Nanobody mutations against a nucleotidyltransferase domain-containing protein

The target is a nucleotidyltransferase domain-containing protein from Pseudomonadota: MTGMDLTPEQGATLQVLLRRFLPGVTVWAYGSRVKGTARPYSDLDLMVFTTPAQSSLVSELREALDESNLPFLVDVLVWDDLPASFHRNIEEKYAVVQEGNENQR

The starting nanobody, numbered sequentially along its chain, is: QVQLVESGGGLVQAEGSLRLSCLVSGDTSLILYAGWYRQAPGKQREFVARINVLGRLRYADSVRGRFTISKDNSKKTLYLQMGSLQPEDTAVYYCRLGSLDEYWGQGTQVTVSS

Co-folded model of the target and the binder:
Amino acid sequence: MTGMDLTPEQGATLQVLLRRFLPGVTVWAYGSRVKGTARPYSDLDLMVFTTPAQSSLVSELREALDESNLPFLVDVLVWDDLPASFHRNIEEKYAVVQEGNENQR
Amino acid sequence: QVQLVESGGGLVQAEGSLRLSCLVSGDTSLILYAGWYRQAPGKQREFVARINVLGRLRYADSVRGRFTISKDNSKKTLYLQMGSLQPEDTAVYYCRLGSLDEYWGQGTQVTVSS
């Protein structure tokens, strides 16, 4: 989990949950944990590149993150739900948390 | 630059109500969520409530049904209506805006007496 200012245990917890609920889906982190300004209680901000058919999986991921031992709020937004104006700003600074198979899908 | 100023805290008896306000100034064009956190003495700061850019609301389990988050974009103000207050709600309450950067207010004290 390069560039996200997480402990190794926190990164492992995150990776297990992402692989379980959103296998093969691109996931980005953005915000303070990517910029190196995070504190232990700072939110982890995730962007998921899911389709509408995967909406229940996103809901299940949110619940699993809330029930995890991570000591901070994890916020999950779906890329296609955001207005286009937000896309450019997130694209300026992000870290790849999970690589998806979306280049052919 | 974004600045946040909380107000509306104070001393209130159990079962009472308060409304916190957070006045937002600066460039807010890319705010992805706005919310409230709190920190009791000796504890880590914890999530209370938030509203995201799409209008989705979330509440901590401990406050669901008692607290209501809302915002007034014309006044650039975020609100937390707190009802049925209990002593365990005693804390410094912080306003937070999430964008590309993390913004916090300085906090307002809420004290609930038994």
């Amino acid at each position: 989990m390069t560039g996200m200012d997480l402990t190794p245990e926190q990164g492992a917890t995150l990776q297990v949950l992402l692989r379980r609920f959103l296998p093969g889906v691109t996931v980005w982190a953005y915000g303070s944990r990517v910029k190196g300004t995070a504190r232990p209680y700072s939110d982890l901000d995730l962007m998921v590149f899911t389709t509408p058919a995967q909406s229940s999986l996103v809901s299940e991921l949110r619940e699993a993150l809330d029930e995890s031992n991570l000591p901070f709020l994890v916020d999950v937004l779906v890329w296609d739900d955001l207005p286009a104006s937000f896309h450019r700003n997130i694209e300026e600074k992000y870290a790849v948390v999970q690589e998806g198979n979306e280049n052919q899908r | 630059q974004v600045q946040l100023v909380e107000s509306g805290g104070g001393l209130v008896q159990a079962e009472g109500s308060l409304r916190l306000s957070c006045l937002v100034s600066g460039d807010t064009s890319l705010i992805l969520y706005a919310g409230w956190y709190r920190q009791a003495p000796g504890k880590q700061r914890e999530f209370v409530a938030r509203i995201n850019v799409l209008g989705r609301l979330r509440y901590a389990d401990s406050v669901r049904g008692r607290f209501t988050i809302s915002k007034d974009n014309s006044k650039k103000t975020l609100y937390l209506q707190m009802g049925s207050l209990q002593p365990e709600d005693t804390a410094v309450y912080y306003c937070r805006l999430g964008s590309l950067d993390e913004y916090w207010g300085q906090g307002t004290q809420v004290t609930v007496s038994s």

Every structure and binding outcome here comes from computation rather than experiment.

Once lysine in place of Arg50 (CDR2) and glutamate in place of Asp101 (CDR3) are adopted, the binder is predicted to bind more tightly. Lys50 keeps the arginine's salt bridge to target Asp75 and its contact with Leu73, and adds a bridge to Asp43. Glu101 pairs with target Lys35 just as the aspartate did. The extra bridge is a plausible source of the gain, though this design cannot separate the mutations. Both carry forward.

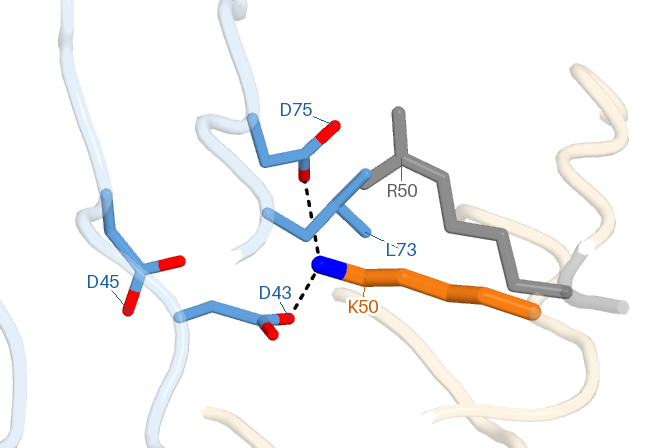
Lysine in place of Arg50, with the old side chain gray, the new one orange, and target Asp43, Asp45, Leu73 and Asp75 blue. Dashes in these pictures mark polar contacts in a single prediction; the description keeps to bonds found in a majority of the models.

Here is the prediction for glutamate in place of Arg56 in CDR2: binding is up. The arginine sat against target Arg62, positive charge beside positive charge. Glutamate forms no lasting contact, so relief of that repulsion probably contributes. Elsewhere, binder Tyr33 settles against target Asp75 and Leu77. This becomes the best design so far.

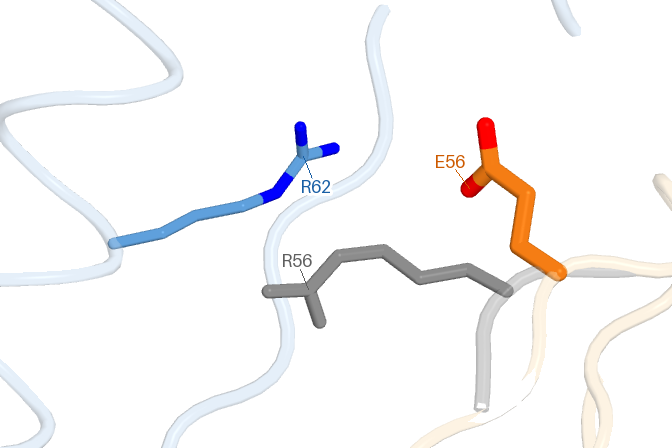
Glutamate in place of Arg56, with target Arg62.

Glutamate in place of Leu32 together with phenylalanine in place of Tyr33, both in CDR1, is expected to weaken the complex. Position 32 still reaches target Phe86 but loses Tyr30, and Phe33 gives up the tyrosine's contacts with Asp75 and Leu77. A charge on an aromatic patch and a missing hydroxyl could each be costly. Neither mutation is kept.

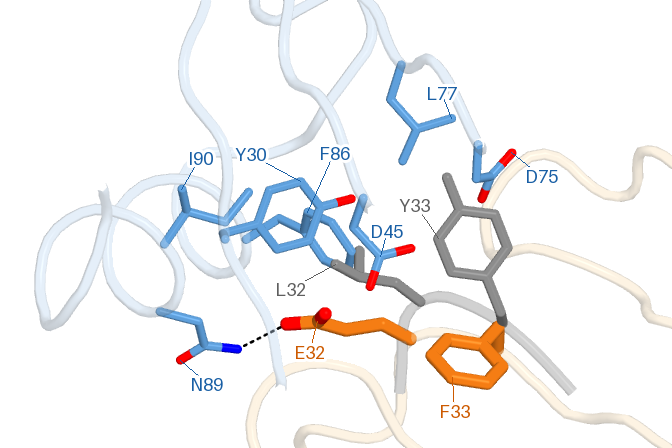
Glutamate in place of Leu32 and phenylalanine in place of Tyr33, with target Tyr30, Asp75, Leu77 and Phe86.

If asparagine is introduced in place of Arg58 in CDR2, the predicted verdict is weaker binding. The arginine bridges target Asp66 and Asp75, lies against Leu73 and hydrogen bonds to the backbone of Val74. Asparagine, short and neutral, only grazes Leu73. The site seems to need both reach and positive charge, so Arg58 stays.

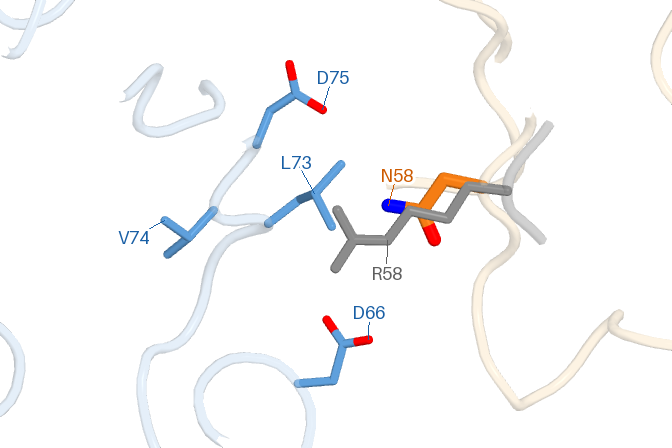
Asparagine in place of Arg58, with target Asp66, Leu73, Val74 and Asp75.

With histidine in place of Arg96 in CDR3, the modelled binder holds the target more tightly. The arginine's salt bridge to target Asp43 disappears, as does the one between binder Glu101 and target Lys35, and histidine makes no stable contact. Binder Leu100 does gain contact with target Tyr30, so the loop may sit better, but the contacts explain the result only partly. His96 joins the best design so far.

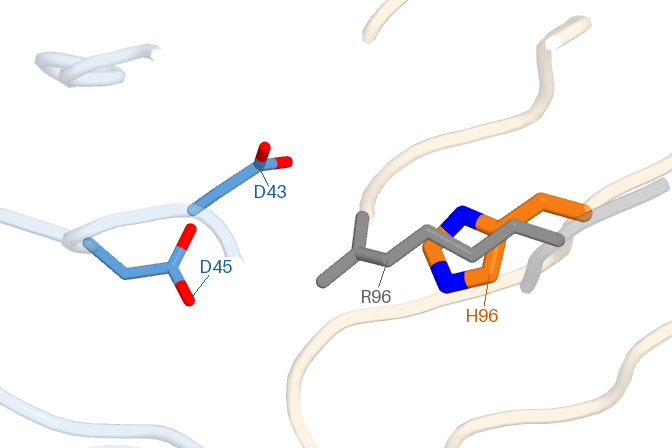
Histidine in place of Arg96, with target Asp43 and Asp45.

The computed call for arginine back in place of Lys50 is that binding is sharply down. Arginine still bridges target Asp43 and Asp75 and touches Leu73, losing only some close packing against Asp75. That small difference hardly accounts for the drop, although the slimmer tip of lysine may fit better between the acids. Lys50 stays, now supported by a single-mutation comparison.

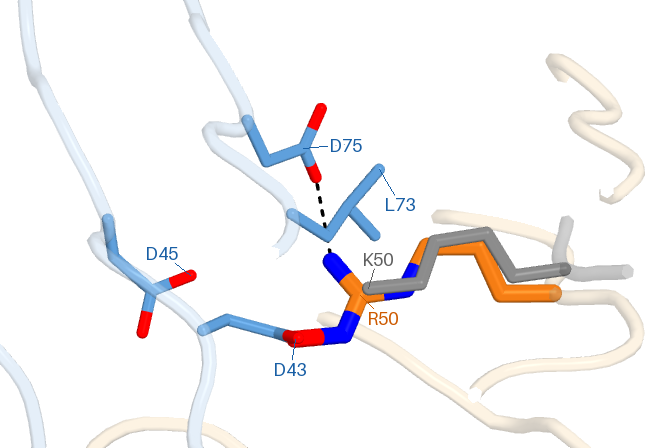
Arginine in place of Lys50, with target Asp43, Asp45, Leu73 and Asp75.

Note that asparagine in place of Glu56 is expected to weaken the complex. Glutamate only brushes target Arg62, and asparagine has no persistent partner. Since glutamate outperforms both a positive and a neutral residue here, longer-range attraction to Arg62 is a reasonable inference. Glu56 is retained.

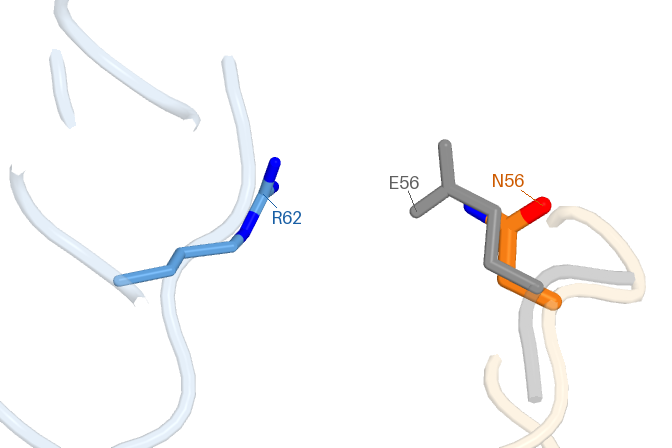
Asparagine in place of Glu56, with target Arg62.

If leucine goes in place of Asn52 in CDR2, the forecast is a large impairment. Asparagine rests against target Leu77, whereas leucine lies against the charged Asp75. Binder Tyr33 loses both of those residues, and binder Leu100 loses target Tyr30. The greasier side chain appears to disrupt its neighbors' fit, and it is dropped.

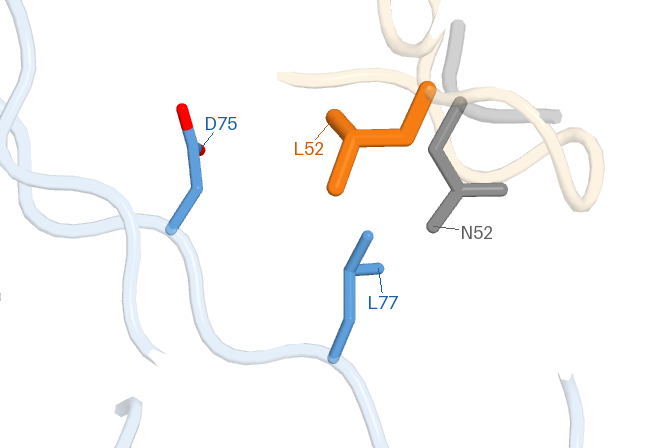
Leucine in place of Asn52, with target Asp75 and Leu77.

Once aspartate is put in place of Leu54 in CDR2, the binder is predicted to bind far more loosely. Leucine leans on target Asp81, while aspartate leaves that residue and only skims Leu77. Binder Tyr33 and Lys50 also lose some packing. Repulsion from Asp81 and the loss of nonpolar surface are likely causes, so Leu54 remains.

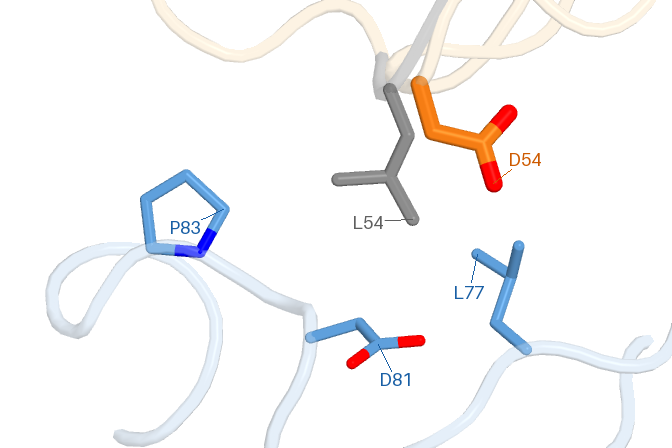
Aspartate in place of Leu54, with target Leu77, Asp81 and Pro83.

Here is the prediction for threonine in place of Ile31 (CDR1) plus tyrosine in place of Leu100 (CDR3): binding is down. Position 31 is marginal to target Phe86 either way. Leu100 nestles among target Tyr30, Phe86, Asn89 and Ile90, with a backbone hydrogen bond to Lys35. Tyrosine keeps most of this and adds hydrogen bonds to the backbones of Asn89 and Lys93, but loses Phe86. That loss may outweigh the new bonds, though Thr31 could also contribute. Both are discarded.

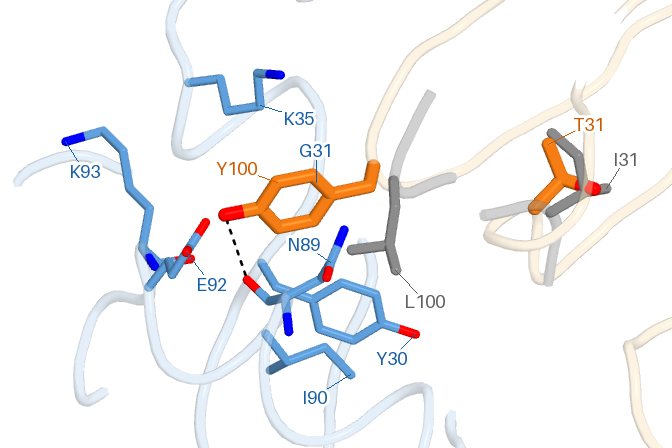
Tyrosine in place of Leu100 and threonine in place of Ile31, with target Tyr30, Lys35, Asn89, Ile90 and Lys93.

Tryptophan in place of Ser99 in CDR3 is expected to loosen the complex. Serine hydrogen bonds to target Asp45. Tryptophan gives that up to lie against Tyr30, Phe86, Asn89 and Ile90, and binder Leu100 loses target Tyr30. The ring seems to compete for a patch that is already occupied, so Ser99 stays.

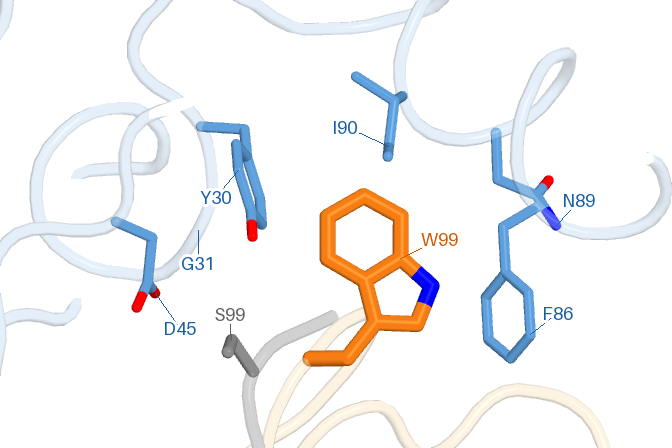
Tryptophan in place of Ser99, with target Tyr30, Asp45, Phe86, Asn89 and Ile90.

If lysine is introduced in place of binder Leu30 in CDR1, the predicted verdict is essentially no change. Both side chains rest against target Asn89, which suggests an exposed edge where a charge can stay in water. The best design so far keeps its leucine.

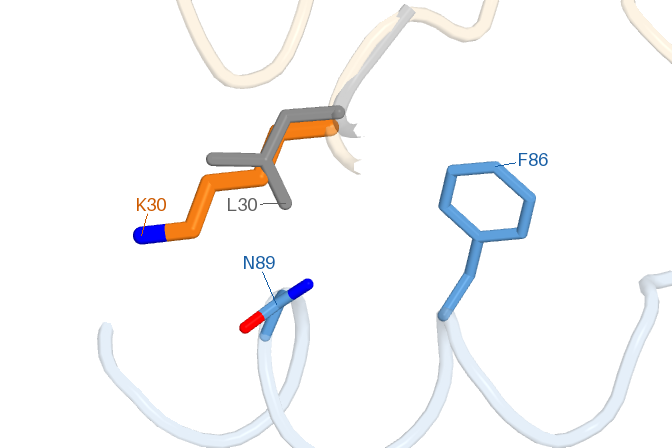
Lysine in place of Leu30, with target Phe86 and Asn89.

With lysine in place of Gly98 and phenylalanine in place of Leu100, both in CDR3, the modelled binder binds about as before. Glycine had no regular partner, while Lys98 bridges target Asp43 and Asp45. Phe100 keeps Asn89 and the backbone bond to Lys35 but loses Tyr30, Phe86 and Ile90. A gain and a loss may be cancelling, and neither mutation carries forward.

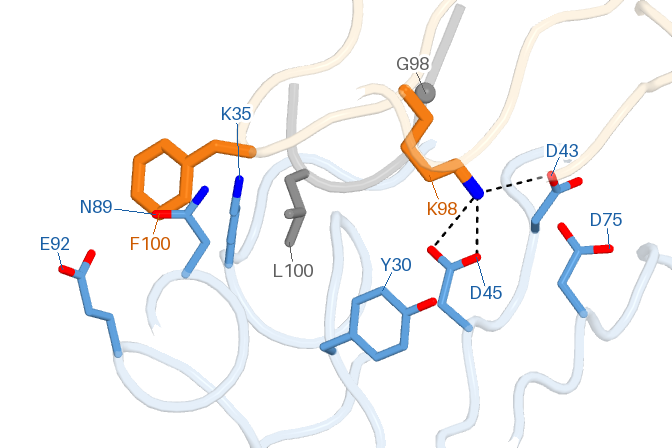
Phenylalanine in place of Leu100 and lysine in place of Gly98, with target Tyr30, Lys35, Asp43, Asp45 and Asn89.

The computed call for arginine in place of Tyr33 is that binding is down. The side chain leaves target Asp75 and Leu77 to bridge Asp43 and Asp45. Meanwhile, binder Arg58 loses its links to target Val74 and Asp75, and Lys50 loses its packing against Asp75. The new salt bridges apparently do not repay the disruption, so Tyr33 stays.

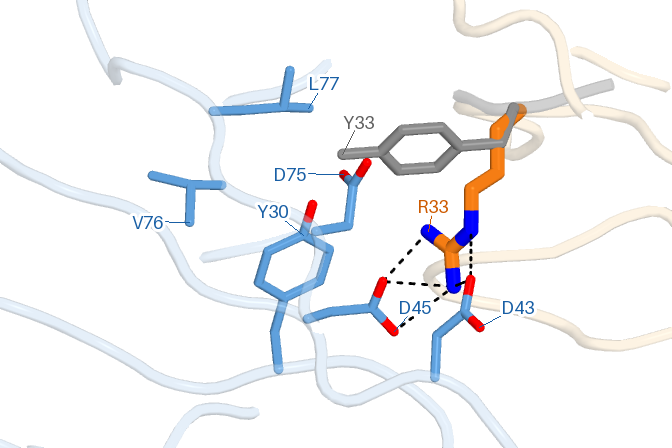
Arginine in place of Tyr33, with target Asp43, Asp45, Asp75 and Leu77.

Note that tryptophan in place of Leu32 is expected to weaken the complex greatly. Leucine touches target Tyr30, Leu77 and Phe86. Tryptophan trades Leu77 for Asn89 and Ile90, and binder Leu100 loses target Tyr30. As at position 99, a large ring probably crowds Leu100, and the mutation is dropped.

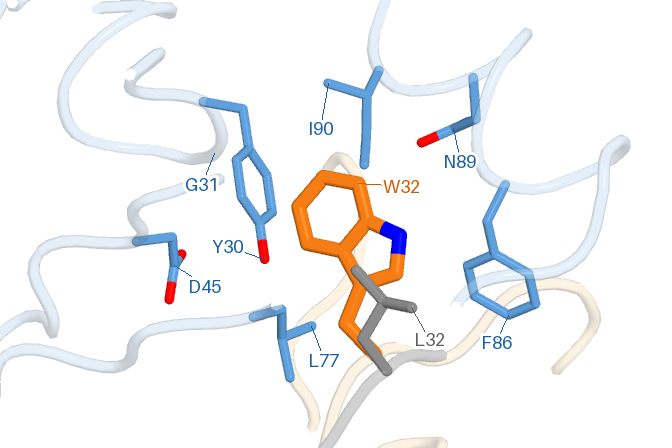
Tryptophan in place of Leu32, with target Tyr30, Leu77, Phe86, Asn89 and Ile90.

If arginine in place of Lys50 is combined with phenylalanine in place of Leu100, the forecast is impaired binding. Arg50 keeps the lysine's contacts, but Phe100 misses target Phe86. Binder Tyr33 also loses target Asp75 and Leu77, and Arg58 loses its bridge to Asp75. The drop is milder than with Arg50 alone, for reasons the contacts leave unclear. Neither mutation is kept.

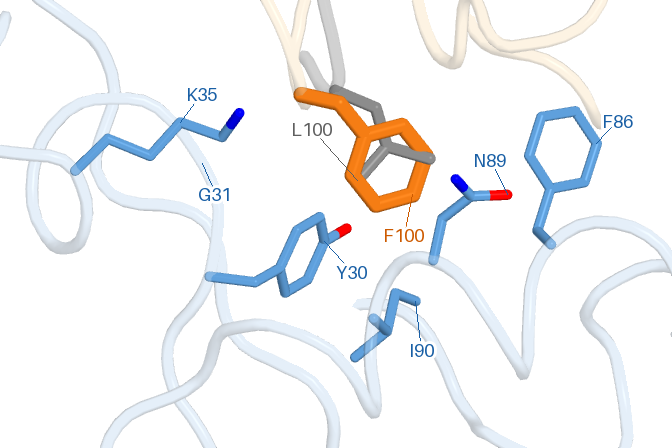
Phenylalanine in place of Leu100, with target Tyr30, Lys35, Phe86, Asn89 and Ile90.

Once alanine is put in place of Leu30, the binder is predicted to bind much as before. Alanine loses target Asn89 and only just reaches Phe86. Together with the lysine result, this suggests the side chain contributes little. The best design so far is unchanged.

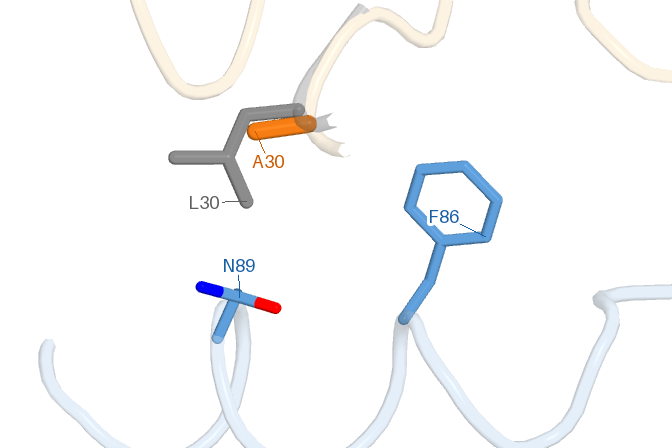
Alanine in place of Leu30, with target Phe86 and Asn89.

Here is the prediction for asparagine in place of Glu56 with phenylalanine in place of Leu100: binding is down. Asn56 gives up the faint contact with target Arg62, and Phe100 keeps Lys35, Asn89 and Ile90 but loses Tyr30 and Phe86. Asn56 is unfavorable alone, so the share due to Phe100 is uncertain. Both are set aside.

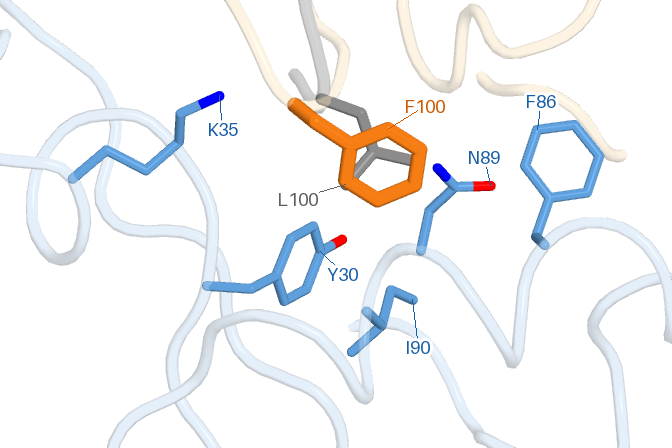
Phenylalanine in place of Leu100, with target Tyr30, Lys35, Phe86, Asn89 and Ile90.

Arginine in place of His96 together with lysine in place of Gly98 is expected to weaken the complex substantially. Where neither old residue had a lasting contact, Arg96 bridges target Asp43 and Lys98 bridges Asp45. However, binder Leu100 loses target Tyr30, and Lys50 loses packing against Asp75. Clustered positive charges may distort the fit, consistent with the earlier benefit of removing Arg96. Neither is adopted.

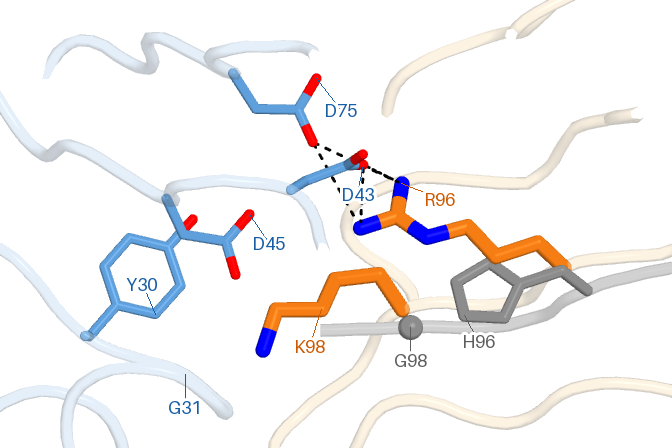
Lysine in place of Gly98 and arginine in place of His96, with target Tyr30, Asp43, Asp45 and Asp75.

The best design overall carries Lys50, Glu56, His96 and Glu101. It is predicted to bind far better than the start, with moderate confidence in the modelled interface.

Its sequence is: QVQLVESGGGLVQAEGSLRLSCLVSGDTSLILYAGWYRQAPGKQREFVAKINVLGELRYADSVRGRFTISKDNSKKTLYLQMGSLQPEDTAVYYCHLGSLEEYWGQGTQVTVSS

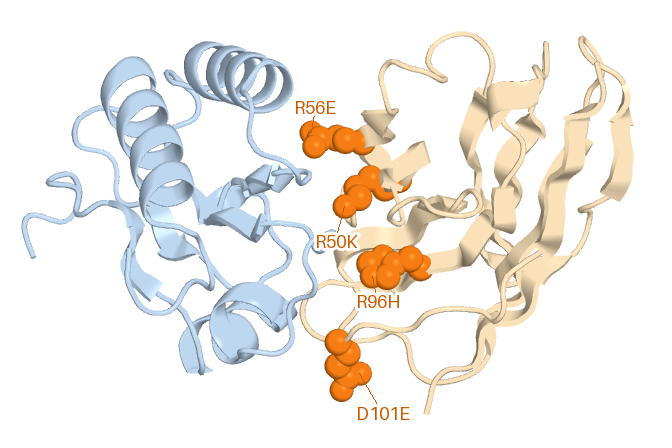
The whole final complex, with the target pale blue, the binder pale orange and the side chains that differ from the start as orange spheres.

On the target's acidic surface, the predictions favor lysine at binder position 50 for Asp43 and Asp75, arginine at 58 for Asp66 and Asp75, and serine at 99 for Asp45. On the hydrophobic patch around target Tyr30, Leu77, Phe86 and Ile90, they favor leucines at binder positions 32 and 100, with Tyr33 and Asn52 beside target Leu77. They also favor binder Leu54 against target Asp81, a negative charge at 56 near Arg62, and histidine over arginine at 96. Binder position 30 looks tolerant. Framework Tyr37, Gln44, Arg45, Phe47 and Trp104 contact target Asp43, Tyr41 and Leu73, but are untested.

The predictions argue against like charges facing target Arg62 or Asp81, tryptophans that crowd binder Leu100, and extra arginines directed at target Asp43 and Asp45. In these models, a new salt bridge or a larger ring tends not to pay when it displaces existing packing.